Q: How does an antibody hold a patch where basic, acidic, amide and greasy side chains sit side by side? Charges need opposite partners, amides need hydrogen bonds, and flat hydrophobic spots need something to lie against them. The case here is an acylphosphatase from Conifers II, and the binder is an antibody Fv with a heavy chain (HC) and a light chain (LC).
Target sequence: MTGPFAHNSVCKISLSSNFLSTLKMSSGSSSTSAKTVNVRVKGVVQGVFYRKWTAENAQQLGLKGWVRNRRDGTVEAVISGDPKSVDDMLQRCKRGPPAAVVTGVDINPTQEAVGQTFDLKPTQ
Starting binder, HC then LC: VH: QVQLVQSGAEVKKPGSSVKVSCKASGYTFSDNSVNWVRQAPGQGLEWMGRIYTYRRTTDYNGKFKGRVTITADKSTSTAYMELSSLRSEDTAVYYCARYNFFIMDTDYWGQGTLVTVSS VL: DIVMTQTPLSLPVTPGEPASISCRSSKSLDDYDDDVYIYWYLQKPGQSPQLLIYQLSKRASGVPDRFSGSGSGTDFTLKISRVEAEDVGVYYCAQDEYFPLTFGGGTKVEIK

Predicted structure:
Amino acid sequence: MTGPFAHNSVCKISLSSNFLSTLKMSSGSSSTSAKTVNVRVKGVVQGVFYRKWTAENAQQLGLKGWVRNRRDGTVEAVISGDPKSVDDMLQRCKRGPPAAVVTGVDINPTQEAVGQTFDLKPTQ
Amino acid sequence: QVQLVQSGAEVKKPGSSVKVSCKASGYTFSDNSVNWVRQAPGQGLEWMGRIYTYRRTTDYNGKFKGRVTITADKSTSTAYMELSSLRSEDTAVYYCARYNFFIMDTDYWGQGTLVTVSS
Amino acid sequence: DIVMTQTPLSLPVTPGEPASISCRSSKSLDDYDDDVYIYWYLQKPGQSPQLLIYQLSKRASGVPDRFSGSGSGTDFTLKISRVEAEDVGVYYCAQDEYFPLTFGGGTKVEIK
Repeated sequence: MTGPFAHNSVCKISLSSNFLSTLKMSSGSSSTSAKTVNVRVKGVVQGVFYRKWTAENAQQLGLKGWVRNRRDGTVEAVISGDPKSVDDMLQRCKRGPPAAVVTGVDINPTQEAVGQTFDLKPTQ
Repeated sequence: QVQLVQSGAEVKKPGSSVKVSCKASGYTFSDNSVNWVRQAPGQGLEWMGRIYTYRRTTDYNGKFKGRVTITADKSTSTAYMELSSLRSEDTAVYYCARYNFFIMDTDYWGQGTLVTVSS
Repeated sequence: DIVMTQTPLSLPVTPGEPASISCRSSKSLDDYDDDVYIYWYLQKPGQSPQLLIYQLSKRASGVPDRFSGSGSGTDFTLKISRVEAEDVGVYYCAQDEYFPLTFGGGTKVEIK
């Protein structure tokens, strides 16, 4: 189920990478066919590694954004990148990690700006 | 049965480069990351970086300051780690290790590759 | 980088007796909920490392229940309730809360 290499992949700090990518996203809201969605995952989805699982899969797919637990028991994410990769990620979210029981996934388009990484955020 | 088989031992001169291969079998290569960890003689473990093989995205330990490059070839299910500008302190056993982000309760390691840097 | 300090460096044991290994981080390893990203590995003589404990206290597949992990803040512990001869080797803790992933310096467990 786990190894030490699954975590913090989205926390890599690279000055050149973060800087250049952030500038492009900030200035280029019309720059390509990037797809950005807000996702709310319902079910038994907290305490099952859902946030780390999401970040690892997003990194696998080259996606940016963030994921956090919500106090209502759901997992919320913003996922941005190549439309086919975003769609792939959304399909994965319907299943989640092995211990998760996903009962619903609400998907809404968003214009939220994202950084150059896929971040884990604190519960709110 | 999951296997990670690494290339053989190498002896290198300071200033040169080494490229270690890690051939995977027994699992879906693209659903996994390959991590690289080294161990100097009589010393502990040091994480070098990883590659997520689906889109070949990488993370590197900044301690190596651009000297490490990790790549993967999906058609041969093989990951590679190249370390450049070798120094004597790079003498170590280099391990690849597989992690599956869908099955999170186990890992698999290659047998290790000894790289000796000496003049 | 987060420094993981293990004690003791060497731990001679008699088979059948308990053993305890400490790992201290240079910074509190806050989790984002119930997840604490502390791992324990065993490297048996002549072998590659193998995962024992993930996420602080969960045993990896096939790991006997005599191994247990615990801790909080900066202080983490691996316990072996009854050491067996096959448990000899070097034990490493690792943290994956803060990039980059870092290992402890190791604790050599050996039969005295």

A: Acylphosphatases are small enzymes that hydrolyse acyl phosphates. Every structure and binding effect discussed here comes from computation, not from experiment. Residues are numbered straight along each chain, not by an antibody scheme. The starting design is the first baseline, and a variant replaces it only if it is predicted to bind better.

Q: Begin with LC D35N. LC Asp35 forms a salt bridge with target Arg51. For binding to the target, is this variant an upgrade or a downgrade?

A: A downgrade, by prediction, so the baseline stays. The model finds no reliable placement for Asn35, so its new contacts can't be read. The likely reason is charge: Asn is neutral and cannot keep the salt bridge.

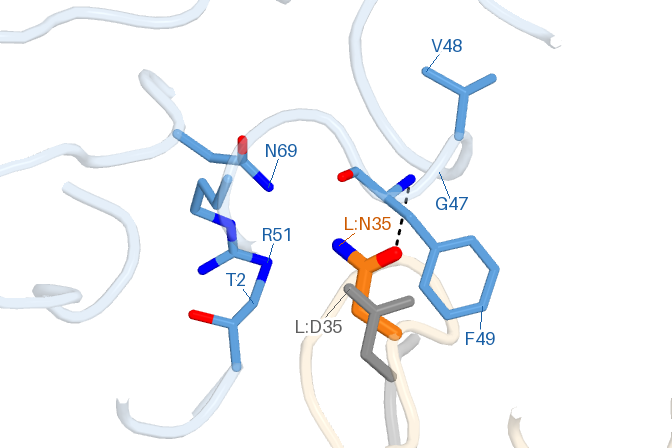
LC D35N, with the old side chain in gray, the new one in orange and target residues, including Arg51 and Asn69, in blue. Here and below, any dashes link polar atoms that lie close in one sampled model; a bond that most other predictions lack is treated as absent in the text.

Q: Next, two HC mutations together: D31I and S33Y. HC Asp31 only grazes target Gln60, and HC Ser33 has no steady contact. What outcome for binding would you anticipate?

A: A decline is predicted, and the baseline is unchanged. Neither new side chain is placed with confidence. The contacts don't explain the loss, and the pair can't be split to assign blame.

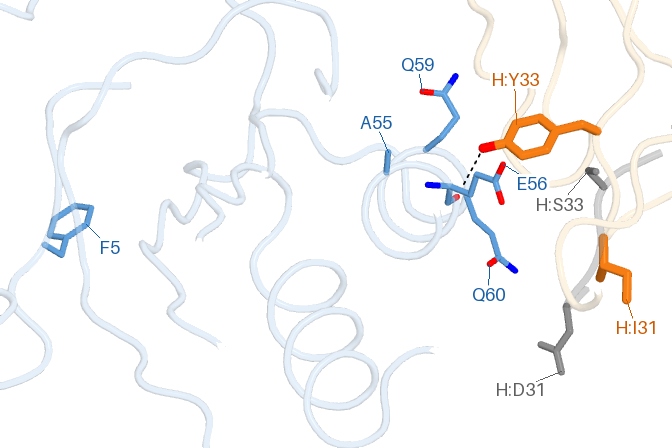
HC D31I and S33Y, shown with target Glu56, Gln59 and Gln60.

Q: Now LC Y32R with LC Y39H. LC Tyr32 packs against target Arg51, Lys121 and Pro122, while LC Tyr39 touches nothing steadily. Helps, hurts, or neutral?

A: Neutral, according to the prediction; the mutations are not carried forward. The new side chains have no dependable pose. Arg32 would bring positive charge toward a basic area, yet no penalty shows, and the contacts don't say why.

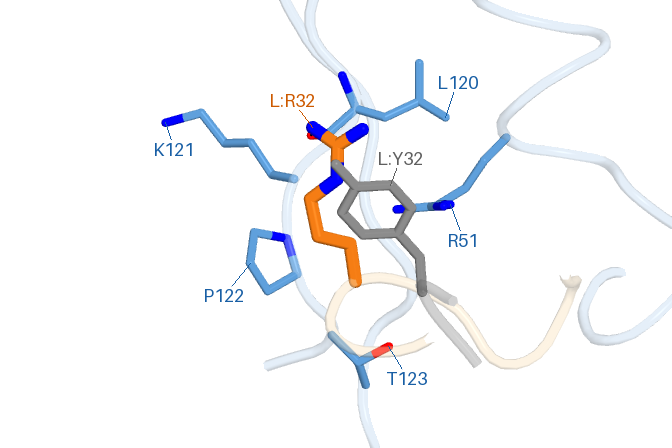
LC Y32R, shown with target Arg51, Lys121 and Pro122.

Q: Take LC K58M. LC Lys58 packs on target Phe49. Does the mutation reduce the binder's affinity for the target?

A: Yes, predicted affinity seems to decrease, and Lys58 stays. Met58 has no trustworthy placement. A greasy side chain near Phe49 sounds reasonable, so the contacts leave this loss unexplained.

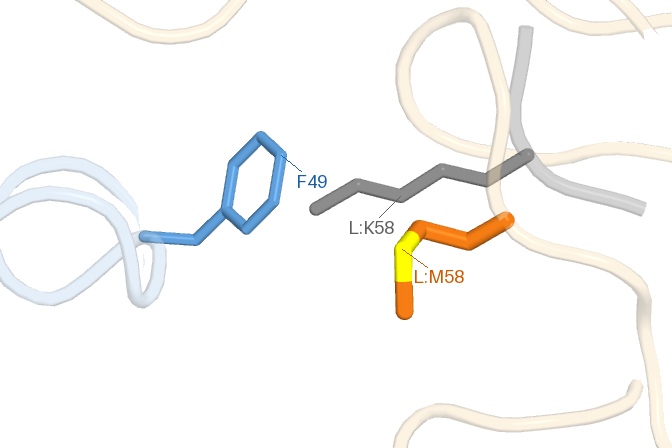
LC K58M, shown with target Phe49.

Q: On to HC R55K. HC Arg55 packs on target Gln60 and Leu61, and its side chain hydrogen-bonds to the Leu61 backbone and to Ser85. Upgrade or downgrade?

A: An upgrade, as modelled, and R55K joins the baseline. Lys55 keeps the Leu61 packing and the Ser85 hydrogen bond but gives up the other two contacts. The pose shifts: HC Tyr99 now packs on target Glu56 and HC Met104 on target Trp53, while LC Asp33 stops packing on target Asn69. Perhaps Lys preserves the positive charge while the new heavy-chain contacts repay what is lost.

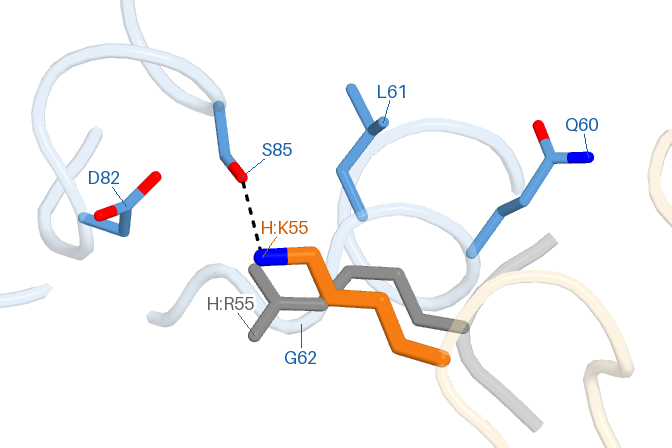
HC R55K, shown with target Gln60, Leu61 and Ser85.

Q: What about LC E97G? LC Glu97 only brushes target Arg51 and Leu120. What would you anticipate?

A: Essentially no change is predicted, so Glu97 stays. Gly97 still brushes Leu120, and HC Arg50 now sits near the like charge of target Lys52. Glu97 probably has little contact to lose in this pose.

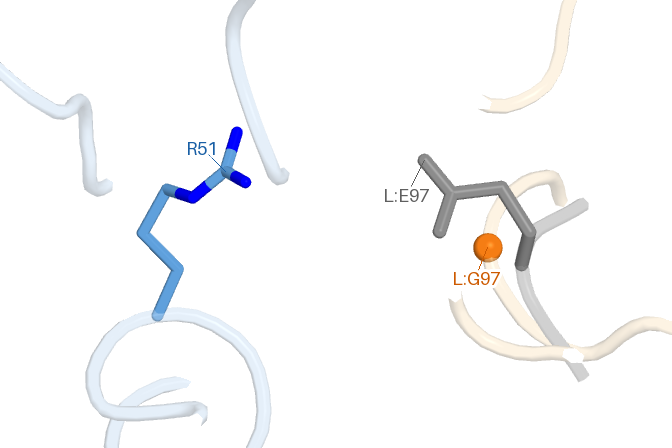
LC E97G, shown with target Arg51.

Q: Then LC Q55L, where LC Gln55 packs on target Phe49. How does it rate?

A: Neutral again in the predictions, and Gln55 is kept. Leu55 packs on both Phe49 and Thr2 of the target. In a shifted pose, HC Tyr54 gains a backbone hydrogen bond to target Gln60 and HC Phe101 packs on target Asn57, but HC Tyr99 loses its packing on Glu56. Gains and losses may simply offset each other.

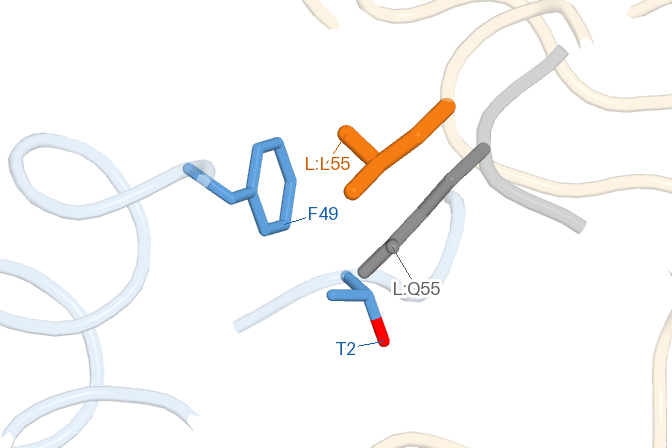
LC Q55L, shown with target Thr2 and Phe49.

Q: Consider HC F101V. HC Phe101 packs on target Glu56 and Gln60. Does trading it for Val reduce affinity?

A: No, affinity seems to increase in the model, and F101V enters the baseline. Val101 packs on target Glu56 and Asn57 and adds a backbone hydrogen bond to Asn57. As the pose shifts, HC Lys55 swaps its Ser85 hydrogen bond for packing on target Gly62, and HC Tyr52 loses a hydrogen bond to target Gln59. The smaller side chain may let this loop settle better against a largely polar surface.

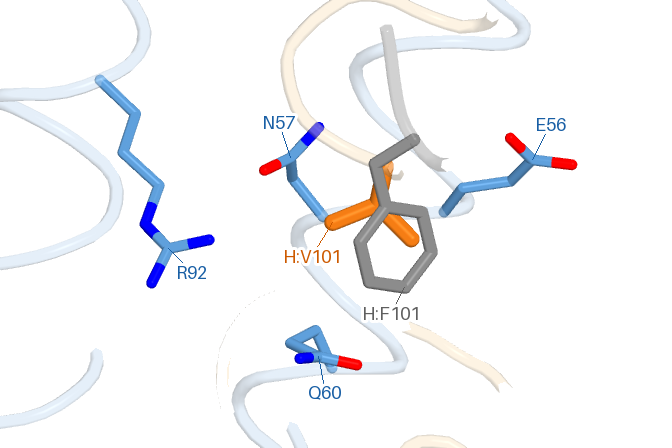
HC F101V, shown with target Glu56, Asn57 and Gln60.

Q: Two more in HC: Y52S and F102M. HC Tyr52 packs on target Glu56, Gln59 and Gln60. HC Phe102 packs on target Arg92, and its backbone hydrogen-bonds to Trp53. Upgrade or downgrade?

A: A downgrade, and a large one by prediction; the baseline stands. Neither new residue is placed reliably. Ser is too small to replace the broad contact of Tyr52, which may matter, but the Phe102 change could share the blame.

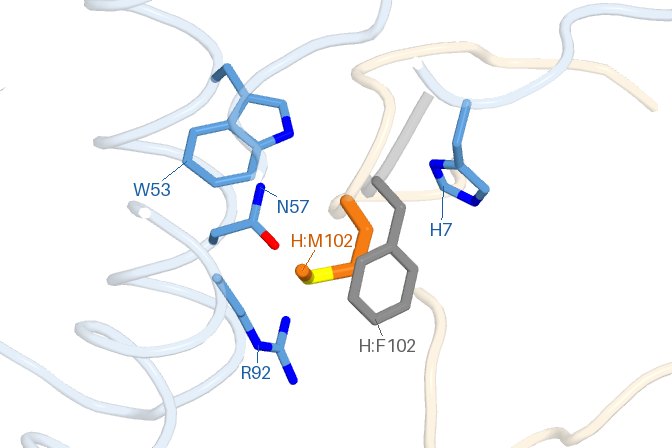
HC F102M, with the variant laid onto the earlier design's pose, shown with target Trp53 and Arg92.

Q: The same HC position returns in F102G, paired with D105L. HC Phe102 has the contacts just described, and HC Asp105 has no steady one. What do you anticipate?

A: An improvement is predicted, and both mutations are carried forward. Gly102 merely grazes target Trp53 and Pro98, and Leu105 still has no steady contact. Elsewhere, HC Asp31 gains a backbone hydrogen bond to target Gln60 as HC Ser30 loses one. HC Lys55 regains Ser85 but leaves Gly62, and HC Met104 packs on Glu56. Gly's lack of a side chain may let the loop resettle, though the two mutations can't be credited separately.

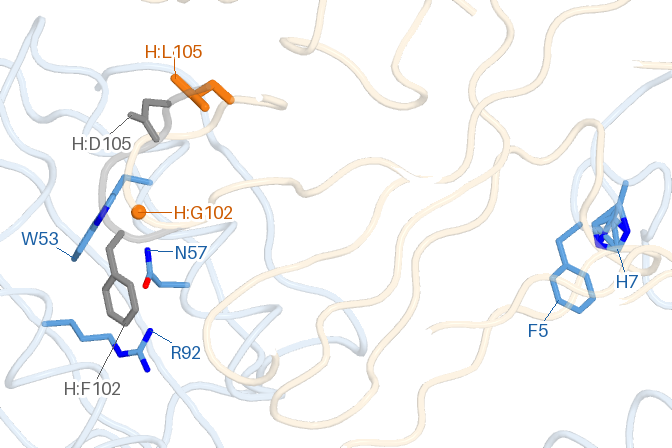
HC F102G and D105L, shown with target Trp53, Asn57 and Arg92.

Q: Now a triple: HC Y52K, HC V101A and LC K58R. HC Tyr52 hydrogen-bonds to target Glu56 and packs on Glu56, Gln59 and Gln60. HC Val101 packs on Glu56 and Asn57, and LC Lys58 grazes Phe49. Helps, hurts, or neutral?

A: Hurts, and badly, in the predictions; none is kept. Lys52 only skims target Gln59 and Gln60, Ala101 has just a backbone hydrogen bond to Asn57, and LC Arg58 packs on target Ala99. The shifted pose also loses the HC Arg50 salt bridge with Glu56 and the hydrogen bonds from HC Lys55 to Ser85 and from HC Thr57 to the Gln59 backbone. Losing the aromatic contact at 52 is a plausible cause, but not an isolated one.

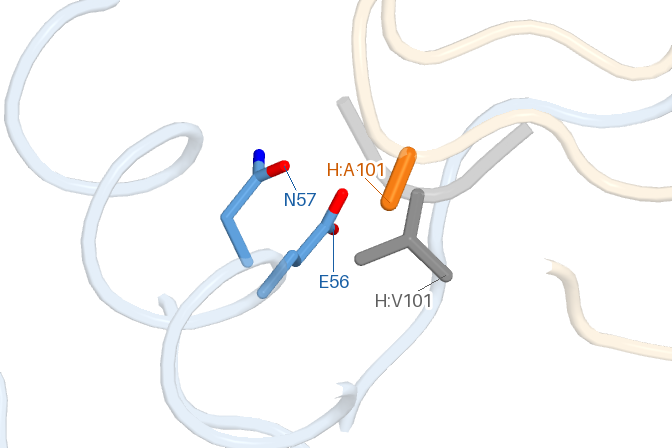
HC V101A, with the old binder laid onto the new pose, shown with target Glu56 and Asn57.

Q: Try HC T57H with LC Y32D. The HC Thr57 side chain hydrogen-bonds to the backbone of target Gln59, and LC Tyr32 packs on target Pro122. Do they reduce affinity?

A: No, predicted affinity seems steady, and the baseline keeps Thr57 and Tyr32. His57 has no steady contact. LC Asp32 forms a salt bridge with target Arg51 and a hydrogen bond to the Thr123 backbone. HC Ser30, Asn32 and Ser33 gain backbone hydrogen bonds to target Gln60, while HC Asp31 loses its own, HC Tyr52 leaves Glu56 and HC Tyr54 leaves Gln60. The new charge pairing may be offset by these losses.

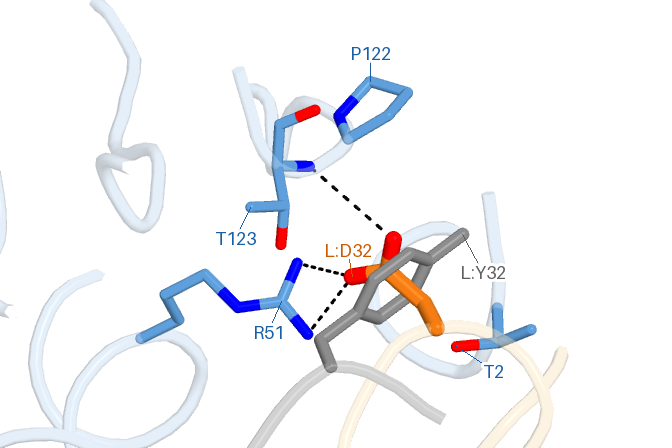
LC Y32D, shown with target Arg51, Pro122 and Thr123.

Q: Another triple: HC Y52N, HC Y54H and LC Y37D. HC Tyr52 touches Glu56, Gln59 and Gln60 as before. HC Tyr54 packs on target Gln60 and Leu61, and LC Tyr37 on target Phe49 and Lys52. Upgrade or downgrade?

A: A steep downgrade, by prediction, so nothing changes in the baseline. Asn52 and His54 each pack only on Gln60. LC Asp37 keeps its packing and adds a salt bridge with Lys52. HC Lys55 loses Ser85 and HC Thr57 loses the Gln59 backbone. The extra salt bridge evidently doesn't make up for the heavy chain's shrunken contacts, whichever mutation matters most.

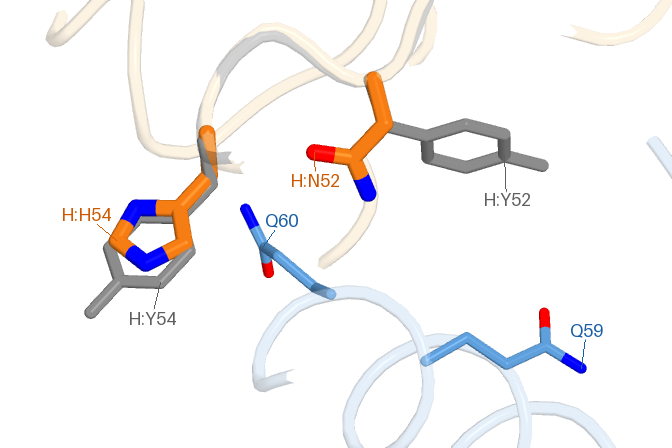
HC Y52N and Y54H, with the old binder laid onto the new pose, shown with target Gln59 and Gln60.

Q: HC D59S and V101Q come next. HC Asp59 hydrogen-bonds to target Gln59, and HC Val101 packs on target Glu56 and Asn57. What would you anticipate?

A: A decline is predicted, and both are dropped. Ser59 only grazes Gln59, and Gln101 only grazes Glu56 and Gln60. LC Tyr37 gains a hydrogen bond to the Lys52 backbone, but HC Asp31 loses its backbone hydrogen bond to Gln60. Weaker contact at both mutated positions fits the result without separating them.

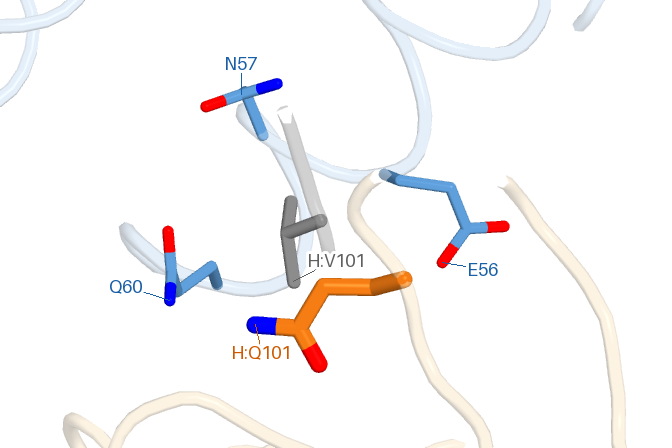
HC D59S and V101Q variant, showing V101Q with target Glu56, Asn57 and Gln60.

Q: Back to LC position 35, now with D35F. In the current pose, LC Asp35 packs on target Gly47 and Phe49, and its side chain hydrogen-bonds to the backbones of Val48 and Phe49. How does this one rate?

A: It hurts, with a large predicted loss, and Asp35 stays. Phe35 still packs on Gly47 and Phe49, but the hydrogen bonds are gone and the pose shifts. The likely reason is that Phe's side chain has neither the charge nor the polarity to replace them.

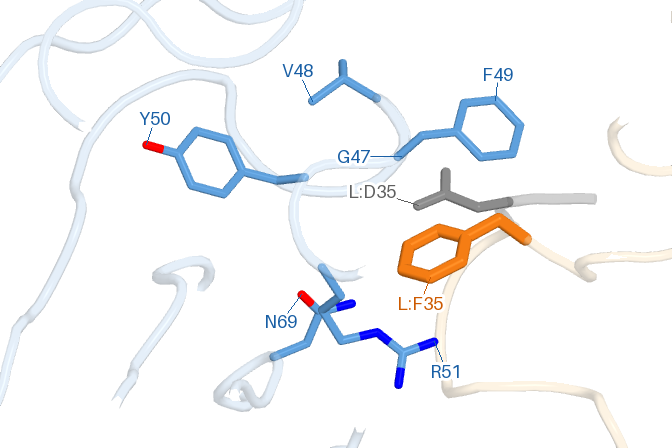
LC D35F, shown with target Gly47, Val48, Phe49 and Arg51.

Q: What of HC S30T, LC D35E and LC Y37S together? HC Ser30 grazes target Gln60, LC Asp35 has the contacts just given, and LC Tyr37 packs on target Phe49 and Lys52. Is affinity reduced?

A: No, it seems to increase in the model, and all three join the baseline. HC Thr30 makes a backbone hydrogen bond to Gln60. LC Glu35 hydrogen-bonds to the backbones of Gly47, Val48 and Phe49, keeps its packing and pairs with Arg51. LC Ser37 hydrogen-bonds to Lys52. HC Asn32 and Ser33 gain backbone hydrogen bonds to Gln60 as HC Asp31 loses one. HC Tyr52 switches its hydrogen bond from Glu56 to Gln59, and HC Arg50 loses its salt bridge with Glu56. Glu keeps the acid on a longer side chain, which may help, but the credit is shared.

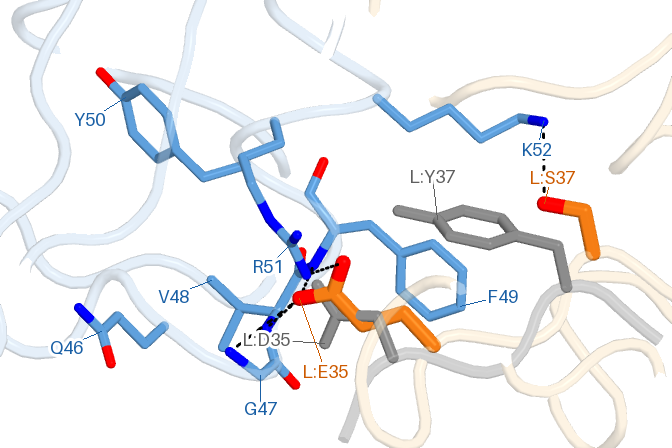
LC D35E and Y37S, shown with target Gly47, Val48, Phe49, Arg51 and Lys52.

Q: Consider HC Y54R, HC Y99R and LC Y32D. HC Tyr54 packs on target Leu61, HC Tyr99 packs on and hydrogen-bonds to target Glu56, and LC Tyr32 packs on target Leu120. Upgrade or downgrade?

A: An upgrade, by prediction, and all three are carried forward. HC Arg54 keeps Leu61 and forms a salt bridge with target Asp88, despite sitting near the like charge of Arg92. HC Arg99 pairs with Glu56, and LC Asp32 with Arg51. HC Asp31 also gains a salt bridge with Arg92, while LC Asp96 loses a backbone hydrogen bond to Lys52. Opposite charges now meet at several points, a plausible shared reason.

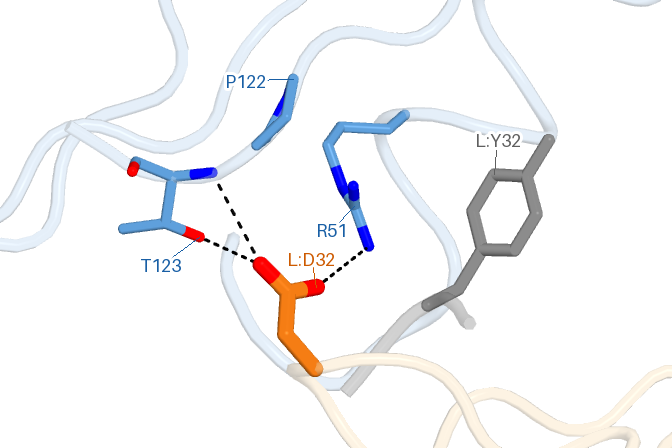
LC Y32D, with the old binder laid onto the new pose, shown with target Arg51, Pro122 and Thr123.

Q: Which design does that leave in front?

A: This last variant is the overall best, and it is predicted to bind far better than the start. It carries S30T, Y54R, R55K, Y99R, F101V, F102G and D105L in HC, and Y32D, D35E and Y37S in LC.
Final binder, HC then LC: VH: QVQLVQSGAEVKKPGSSVKVSCKASGYTFTDNSVNWVRQAPGQGLEWMGRIYTRKRTTDYNGKFKGRVTITADKSTSTAYMELSSLRSEDTAVYYCARRNVGIMLTDYWGQGTLVTVSS VL: DIVMTQTPLSLPVTPGEPASISCRSSKSLDDDDDEVSIYWYLQKPGQSPQLLIYQLSKRASGVPDRFSGSGSGTDFTLKISRVEAEDVGVYYCAQDEYFPLTFGGGTKVEIK

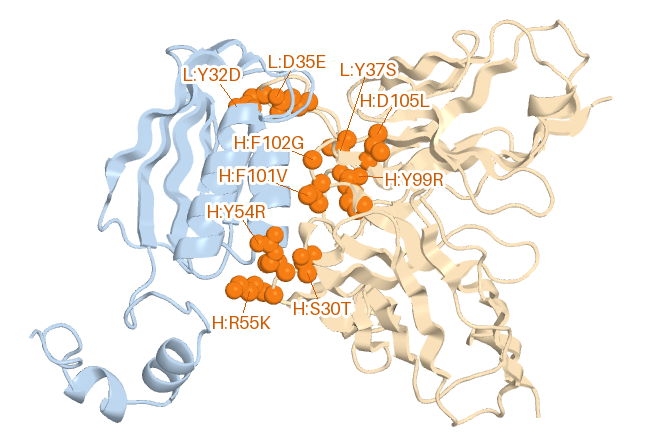
The whole final complex, with the target in pale blue, the binder in pale orange and the side chains that differ from the start as orange spheres.

Q: So what does this target want from a binder?

A: The predictions favor an acidic light chain against target Arg51 and Lys52. LC 35 is the clearest case: Asn and Phe each lose on their own, while Glu sits in a winning trio. Asp at LC 32 also pairs with Arg51, but it appears once in a neutral pair and once in a winning trio, so its own value is open.

On the heavy chain, the predictions favor keeping Tyr at 52, against Gln59 and Gln60. Ser, Lys and Asn there all belong to large losses, though never alone. At 101, Val beats Phe directly, and Ala and Gln appear only in losing combinations. Lys beats Arg at 55, where it finally pairs with target Asp82. Arg at 54 and 99 suits Asp88 and Glu56, and Gly at 102 looks acceptable beside Trp53, but those gains are shared with other mutations. Residues 30, 32, 33 and 53 hold Gln60 through their backbones, so bulky changes in that stretch are a risk.

What to avoid is a neutral or greasy side chain at LC 35, the loss of Tyr at HC 52, and Met at LC 58, which loses for no visible reason. LC 55 and 97 tolerated the single changes tried, so they look like freer places to explore.